Engineer: What is the target, and where on it does the binder sit?

Analyst: It is a Bacteroidota protein containing a type I restriction enzyme R protein N-terminal domain. The site combines an exposed strand, the face of a helix and nearby loops. The structures are computed rather than measured, and so is each effect, which comes from comparing how a prediction model rates the interfaces.

Engineer: The target sequence is: MSRKIHFLPLEPKERAFRFRKNENYREVFDIIRKKWVVWTKEEMVRQHIIHFLVEDWNIPKNKFQIEGSIKNAERKFRFDILITSYEHPCLLLECKSPEISIDAMAKDQLLNYQSLIDSHFIGWSNGQQTAIYDTQIDSWILSWQHLVEEILKKKGPRS

The starting minibinder, our initial reference, is: MSEYVMVPEGGIENLFDDSPFGANFYVIPDPDASEDEKREFLRQYADDEKAERILKLVLKVLQ

Backbone model:
């Protein structure tokens, strides 16, 4: 039983990014939102993961929402990456700067997010460590393929 | 504002360099340059096989 955090591999693969700068700002192009965003370490973790999922796993760009928010009766929750499948939340992923470590208590923090967005998978990445929890089987996933199959799964009105 | 295409050498670890135009990046300084001009630029810093690999990444992100 995978109660212990399992870290997924994030391959050290060369990727190209559109970049621009002036005297005051450095920006990278976000291929999902189709706009320039300020370059930060956290942003580059987010952009790397977006490119990884789009380019290596062929997840369609239109399934992504980036830096949005969701409200419930008493709270507004902002998210970094949300991926939907058939209009339902499938992955909620928080991105952090690489110097921020993921520890054993991350599960409890992720489950707090579950109470706001009923997402099948919830996870964190700092670009060095990536951990994703499957809330339906109550376990950390062991492979990217497990996640991607659910994102791309065809789910018709019959069910 | 000046646009570039950058390719961090060695992948994500080099994305966190405070100087993205440092030695750990291939930077194409003119996205509008011809494919041959981009290739010639890359060959100043990489062997032919590496230059072609990086050029393919650059051209793909620009299309």
């Amino acid at each position: 039983m995978s109660r212990k955090i399992h870290f997924l591999p994030l391959e050290p693969k060369e990727r190209a990014f559109r970049f621009r700068k002036n005297e005051n700002y450095r920006e990278v192009f976000d291929i999902i939102r189709k706009k320039w965003v300020v370059w930060t370490k956290e942003e580059m973790v987010r952009q790397h993961i977006i490119h990884f999922l789009v380019e290596d796993w062929n997840i369609p760009k239109n399934k992504f929402q980036i830096e949005g928010s969701i409200k419930n009766a008493e709270r507004k929750f902002r998210f970094d990456i949300l991926i939907t499948s058939y209009e339902h939340p499938c992955l909620l992923l928080e991105c952090k700067s690489p110097e921020i470590s993921i520890d054993a208590m991350a599960k409890d923090q992720l489950l707090n997010y579950q109470s706001l967005i009923d997402s099948h998978f919830i996870g964190w990445s700092n670009g060095q460590q990536t951990a994703i929890y499957d809330t339906q089987i109550d376990s950390w996933i062991l492979s990217w393929q497990h996640l991607v199959e659910e994102i791309l799964k065809k789910k018709g009105p019959r069910s | 504002m000046s646009e570039y295409v950058m390719v961090p050498e060695g992948g994500i670890e080099n994305l966190f360099d405070d100087s993205p135009f440092g030695a750990n990046f291939y930077v194409i300084p003119d996205p509008d340059a011809s494919e041959d001009e981009k290739r010639e630029f890359l060959r100043q810093y990489a062997d032919d096989e590496k230059a072609e690999r990086i050029l393919k990444l650059v051209l793909k992100v620009l299309q």

How do they fit together?

Analyst: The binder's first strand pairs with the target's, with backbone hydrogen bonds from binder S2, Y4 and M6 to target K21, F19 and F17. A binder loop lays I12, L15 and F16 against the target helix bearing K41, M44, V45 and H48. The binder's second helix meets target E14, A16 and R18.

Engineer: What does L57→F do in that second helix?

Analyst: Predicted affinity is far lower. Binder L57 rests against target E14, but with phenylalanine the model finds no reliable placement for the binder. The rigid ring may be too bulky for the space the leucine fills.

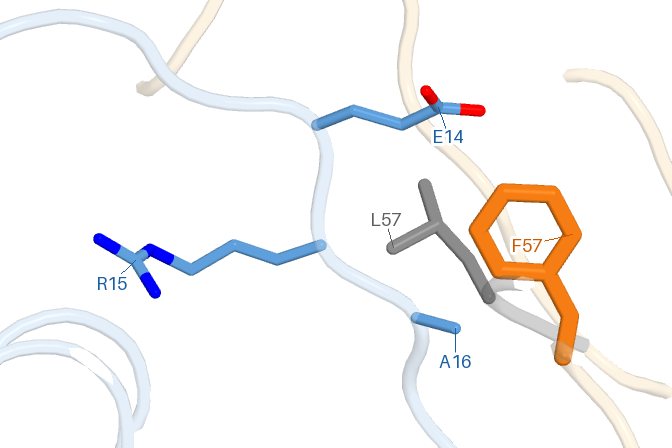
L57→F near target E14, R15 and A16, with the old side chain gray, the new one orange and target residues blue. The close-ups each come from a single predicted structure, whose polar contacts are dashed; the text follows the consensus of the predictions, so the two can differ.

Engineer: How about M6→K/L15→V?

Analyst: This mutant ranks far worse. In the reference, binder M6 lies against target F19, and binder L15 against target F17 and M44. The mutant's pose is uncertain. A charge beside this nonpolar patch could hurt, as could a shorter side chain, and the pair doesn't separate the two.

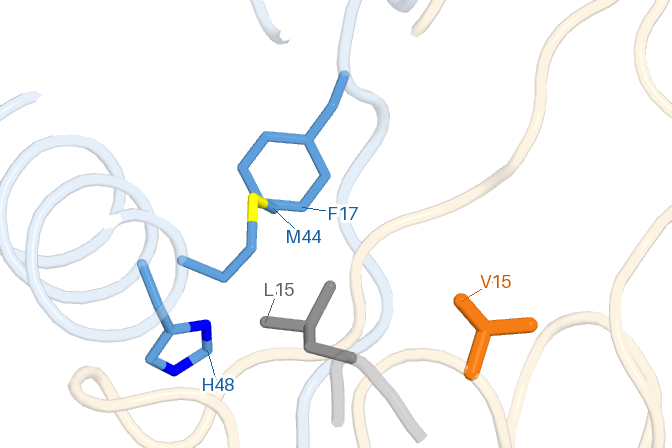
L15→V laid onto the reference pose, with target F17, M44 and H48.

Engineer: And Y4→A/V61→A?

Analyst: It is predicted to bind much more weakly, with no dependable pose. Binder Y4 leans on target F19 and K21, and binder V61 on target A16 and R18. Alanine can still form backbone hydrogen bonds, so lost side-chain packing at either position is the likelier cause.

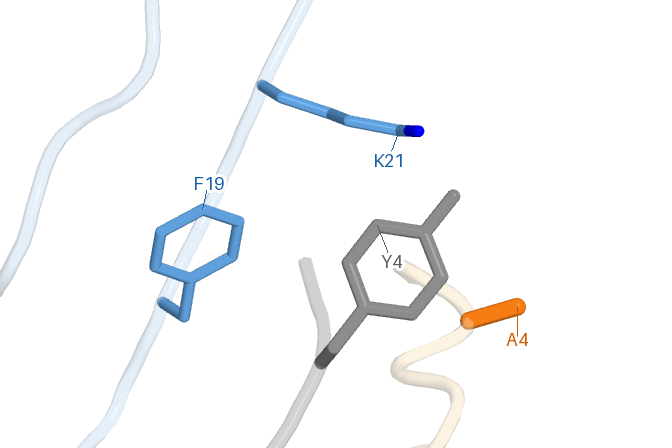
Y4→A laid onto the reference pose, with target F19 and K21.

Engineer: What happens with F21→Y/L57→K?

Analyst: By the model, it is far less likely to bind, and its position is unresolved. Binder F21 normally lies along target K21, and binder L57 against target E14. Lysine might seem a good partner for that glutamate, but any attraction fails to offset the cost of this pair.

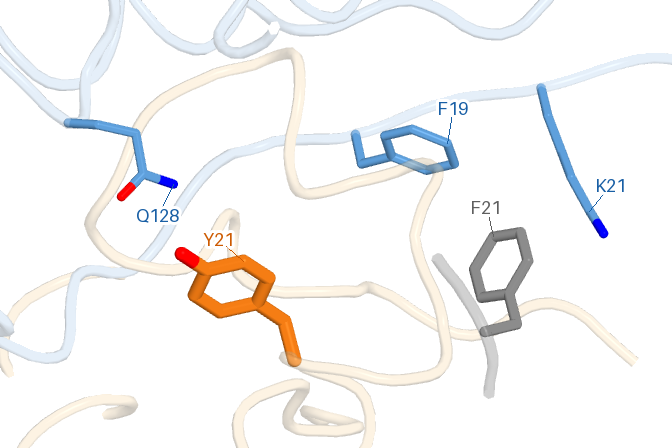
F21→Y laid onto the reference pose, with target F19, K21 and Q128.

Engineer: What about D18→G/I54→E?

Analyst: The pair is predicted to diminish binding sharply. Binder D18 forms a salt bridge with target K41, while binder I54 just grazes target E14. The mutant has no trustworthy pose, but glycine removes that bridge and glutamate brings one negative charge near another. Either might be responsible.

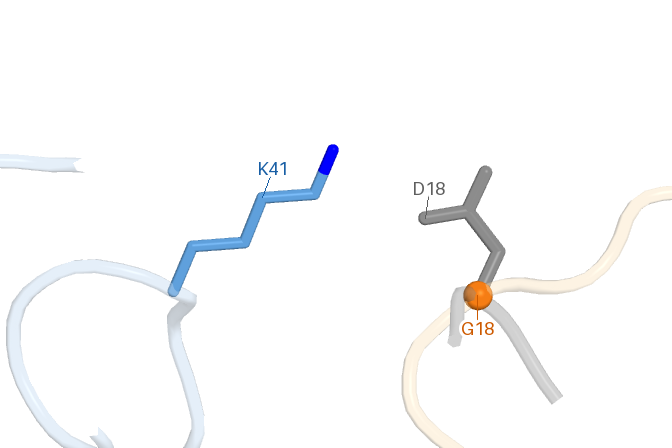
D18→G laid onto the reference pose, with target K41.

Engineer: How does V5→F/G11→D fare?

Analyst: Far worse in the ranking, with no settled arrangement. Binder V5 only brushes target A16 and F17, and binder G11 is similarly peripheral to target P12, K13 and E14. Such light contacts don't explain the drop, though larger side chains could disturb the binder's own shape.

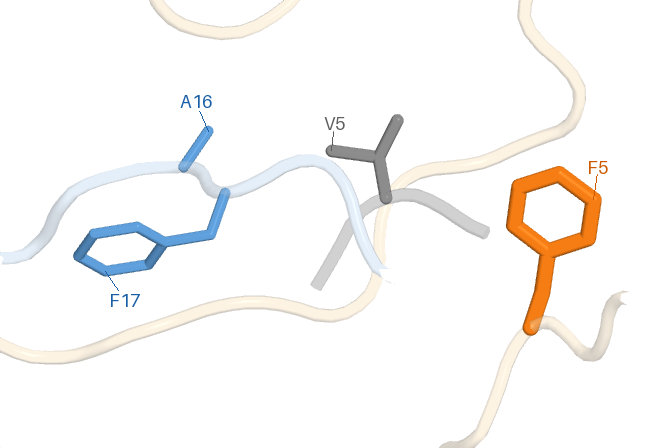
V5→F laid onto the reference pose, with target A16 and F17.

Engineer: Suppose we combine D18→Y/L57→F.

Analyst: Predicted affinity falls a long way, and the complex is poorly defined. Tyrosine cannot keep binder D18's salt bridge to target K41. However, L57→F beside target E14 causes a large drop alone, so this says little about the tyrosine except that it offers no rescue.

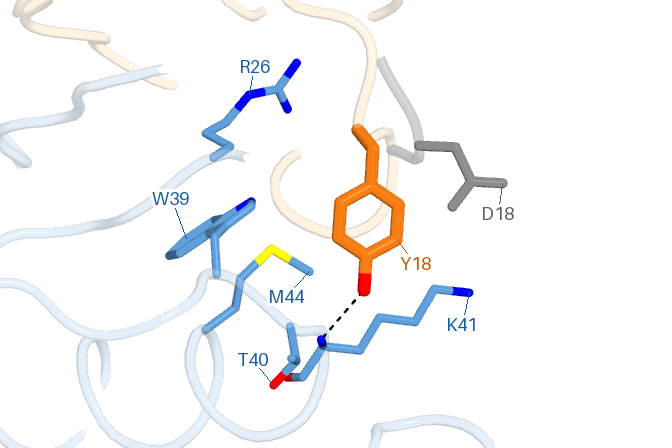
D18→Y with target R26, W39, T40, K41 and M44.

Engineer: What comes of L15→Y/F21→M?

Analyst: The model makes this mutant much less likely to bind and cannot place it with confidence. Binder L15, against target F17 and M44, becomes a larger, more polar ring, while binder F21 loses the ring that lies along target K21. Both could spoil the loop's fit.

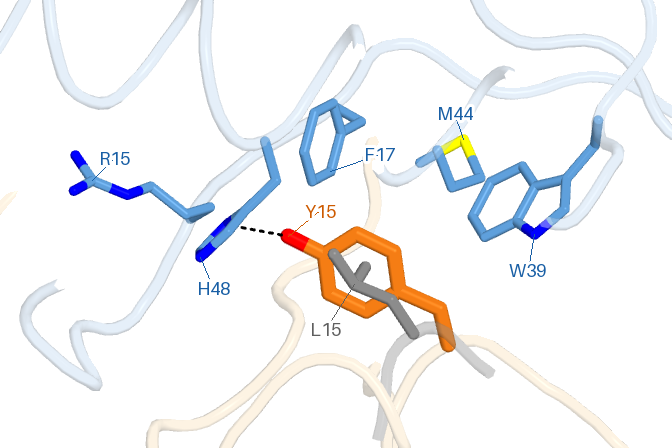
L15→Y with target R15, F17, W39, M44 and H48.

Engineer: And L15→R/R53→H?

Analyst: Much weaker binding is predicted. The mutations put a charge where binder L15 meets nonpolar target F17 and M44, and replace binder R53, which forms a salt bridge with target E14, with a shorter, mostly neutral residue. No credible pose emerges, and either change is a plausible cause.

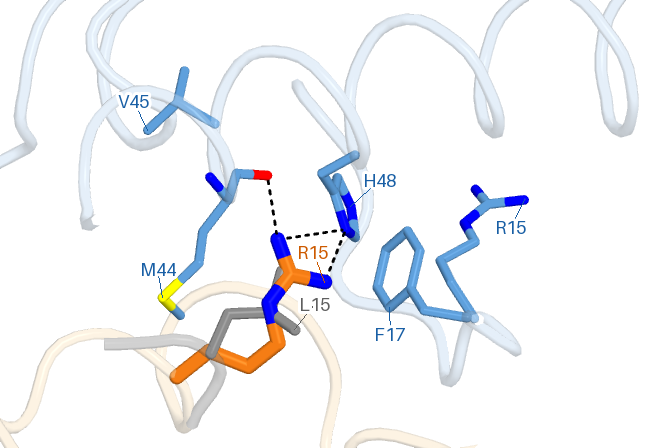
L15→R with target R15, F17, M44, V45 and H48.

Engineer: What does I12→K/L15→I give?

Analyst: It ranks far below the reference, without a reliable pose. Binder I12 normally tucks against target H48 and G127, where a charge may be hard to bury. Isoleucine keeps position 15 hydrophobic but changes its branching beside target F17 and M44, so it cannot be assumed harmless.

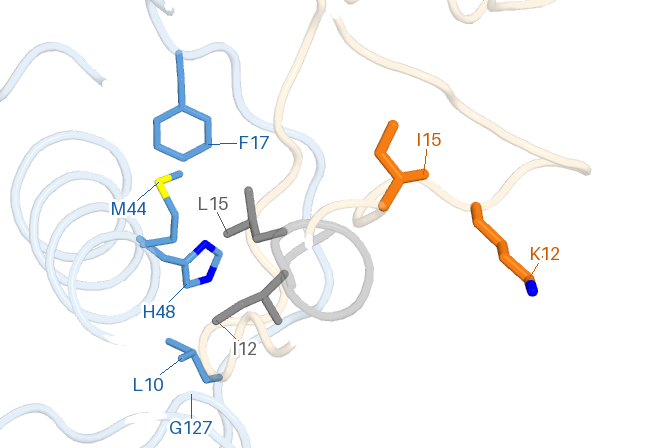
I12→K/L15→I laid onto the reference pose, with target L10, F17, M44, H48 and G127.

Engineer: How about I12→N/P20→M?

Analyst: These are predicted to diminish binding greatly, leaving the docking uncertain. Asparagine removes binder I12's hydrophobic bulk from target H48 and G127. Binder P20 sits against target R26, and replacing it may also loosen the loop, since proline restrains the backbone.

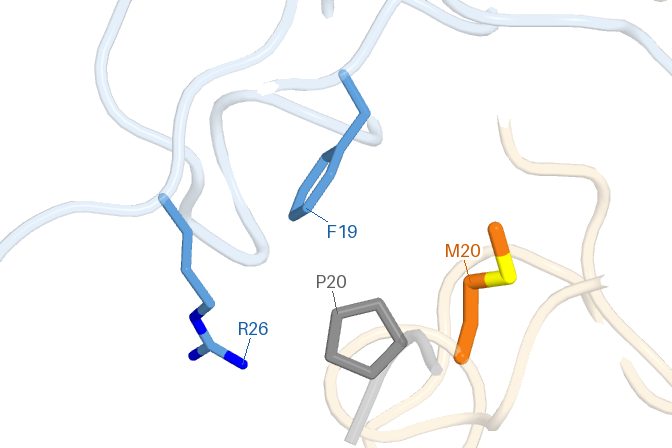
P20→M laid onto the reference pose, with target F19 and R26.

Engineer: Back on the first strand, what about Y4→I/M6→W?

Analyst: Predicted affinity is lower. Binder Y4 and M6 hydrogen bond to the backbone of target F19 and F17, and both lie against F19. In the mutant those contacts are gone: binder I4 merely skims target F17, and binder W6 skims target R15. The strand seems to have slipped out of register, perhaps because of tryptophan's bulk or the missing tyrosine.

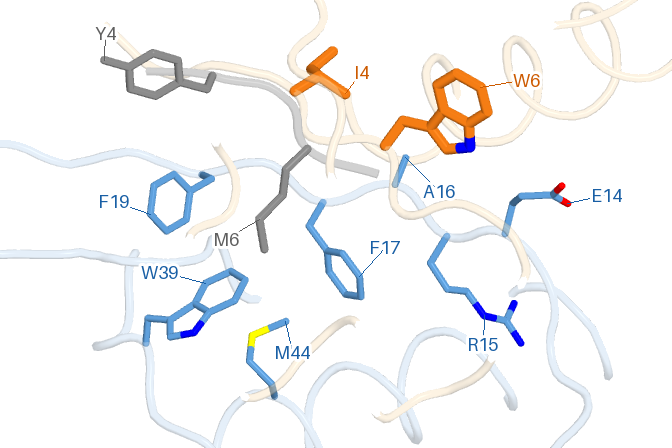
Y4→I/M6→W with target E14, R15, A16, F17, F19, W39 and M44.

Engineer: What does E9→R do?

Analyst: It is predicted to boost binding and becomes the reference. Binder position 9 has only glancing contact with target E14 before and after, while binder V7 gains packing against E14. No new salt bridge appears, so the benefit may come from replacing a repulsive charge near that glutamate with an attractive one.

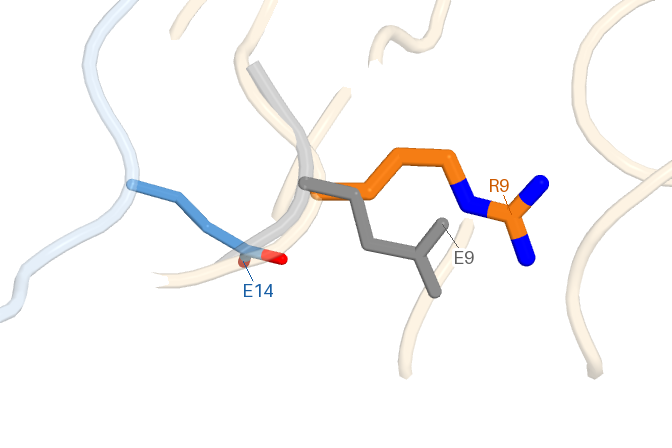
E9→R with target E14.

Engineer: On that background, what about S2→K/M6→I?

Analyst: This mutant is predicted to bind more tightly, and both mutations carry forward. Binder positions 2 and 6 keep their backbone bonds to target K21 and F17. Where methionine packs only on target F19, isoleucine reaches F17, F19 and W39. Binder F25 also gains contact with target W39, and binder I54 with target E14. Isoleucine favors strands and seems to suit this aromatic patch, though K2 may share the credit.

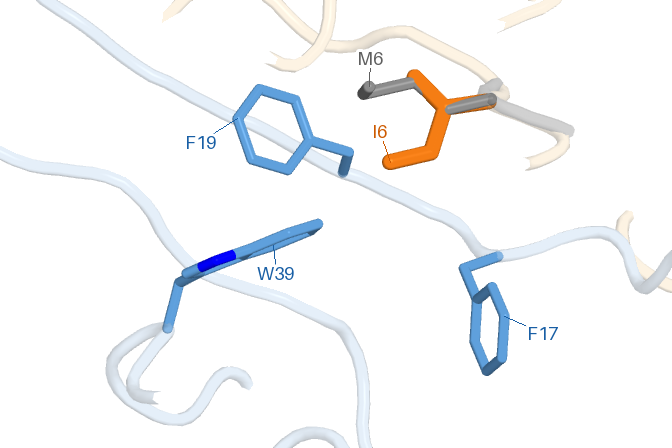
M6→I with target F17, F19 and W39.

Engineer: And Y26→H, in the binder's second strand?

Analyst: It ranks worse, so tyrosine stays. Binder Y26 has only a faint contact with target E14, and histidine has no persistent contact with the target. The larger losses are elsewhere: binder K50's salt bridge and I54's packing with target E14, and binder V7's contact with target R15. The tyrosine may help hold those residues in position.

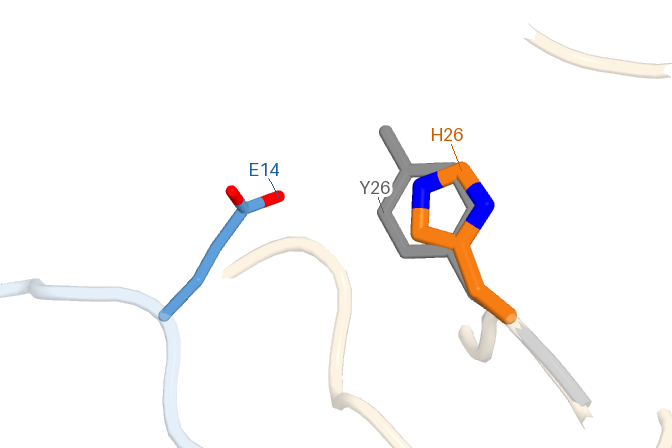
Y26→H with target E14.

Engineer: What is the effect of P8→A?

Analyst: Predicted affinity is essentially unchanged, and the reference keeps proline. Binder P8 rests on target F17, whereas alanine instead forms a backbone hydrogen bond with target R15. Binder V7 also loses its contact with R15. The gain and losses may roughly cancel.

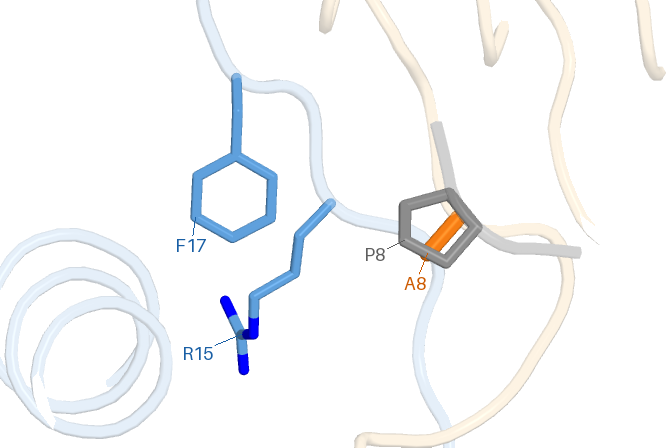
P8→A with target R15 and F17.

Engineer: How does F16→K/Q63→E fare?

Analyst: By the model it is more likely to bind, and it becomes the reference. Binder F16 packs against target K41, V45 and P98, while lysine hardly reaches K41. Binder position 63 has no lasting target contact either way. Binder I12 gains target M44 and V45, and binder E13 gains a salt bridge to target K13. Meanwhile, binder I6 loses target W39, and binder L15 loses target F17 and H48. Removing the ring may let the loop settle differently, but neither mutation is isolated.

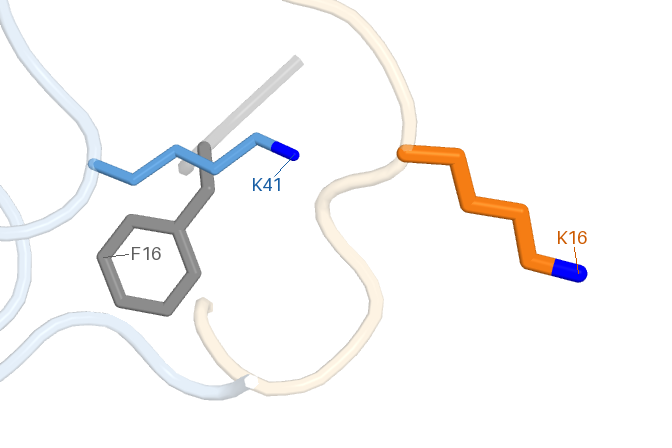
F16→K with target K41, the old binder laid onto the new pose.

Engineer: What about I54→Y?

Analyst: It is predicted to bind far more weakly, so isoleucine stays. Both side chains lie against target E14. Binder K16 gains a hydrogen bond involving backbone with target K41, but three binder contacts disappear: V7 with target R15, I12 with target M44, and E13's salt bridge with target K13. The larger ring may shift the binder enough to disturb its loop.

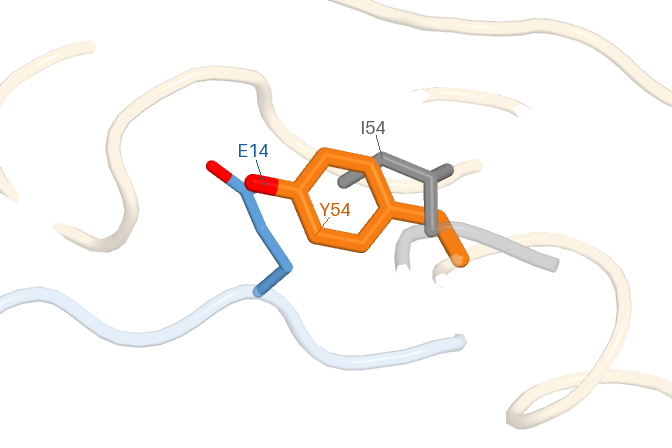
I54→Y with target E14.

Engineer: Which design comes out best overall?

Analyst: The one carrying S2→K/M6→I/E9→R/F16→K/Q63→E. It ranks far better than the start and has a confidently predicted interface, though whether it really binds is unknown.

Its sequence is: MKEYVIVPRGGIENLKDDSPFGANFYVIPDPDASEDEKREFLRQYADDEKAERILKLVLKVLE

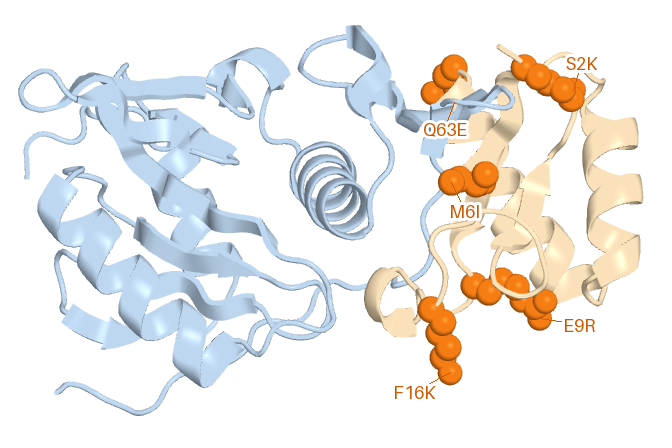
The final complex, with the target pale blue, the binder pale orange and side chains that differ from the start as orange spheres.

Engineer: So what does this target want from a binder?

Analyst: The predictions favor a strand whose positions 2, 4 and 6 pair with the backbone of target K21, F19 and F17. Tyrosine at 4 and isoleucine at 6 cover the target's aromatic side chains, and position 8 accepts proline or alanine.

In the binder's loop, they favor hydrophobic I12 and L15 against the target helix around M44, E13 paired with target K13, and P20 and F21 over target F19. Position 16 needs no aromatic ring.

Around target E14, they favor positive charge from binder R9, K50 and R53, with aliphatic I54 and L57 and apparent support from Y26. Binder V61 covers target A16 and R18, and binder E3 forms a salt bridge with R18.

The clearest things to avoid are aromatic rings at binder positions 54 and 57, and histidine at 26. The predictions also argue against replacing Y4, I12 or L15, or putting lysine or tryptophan at 6, although that evidence comes only from paired mutations.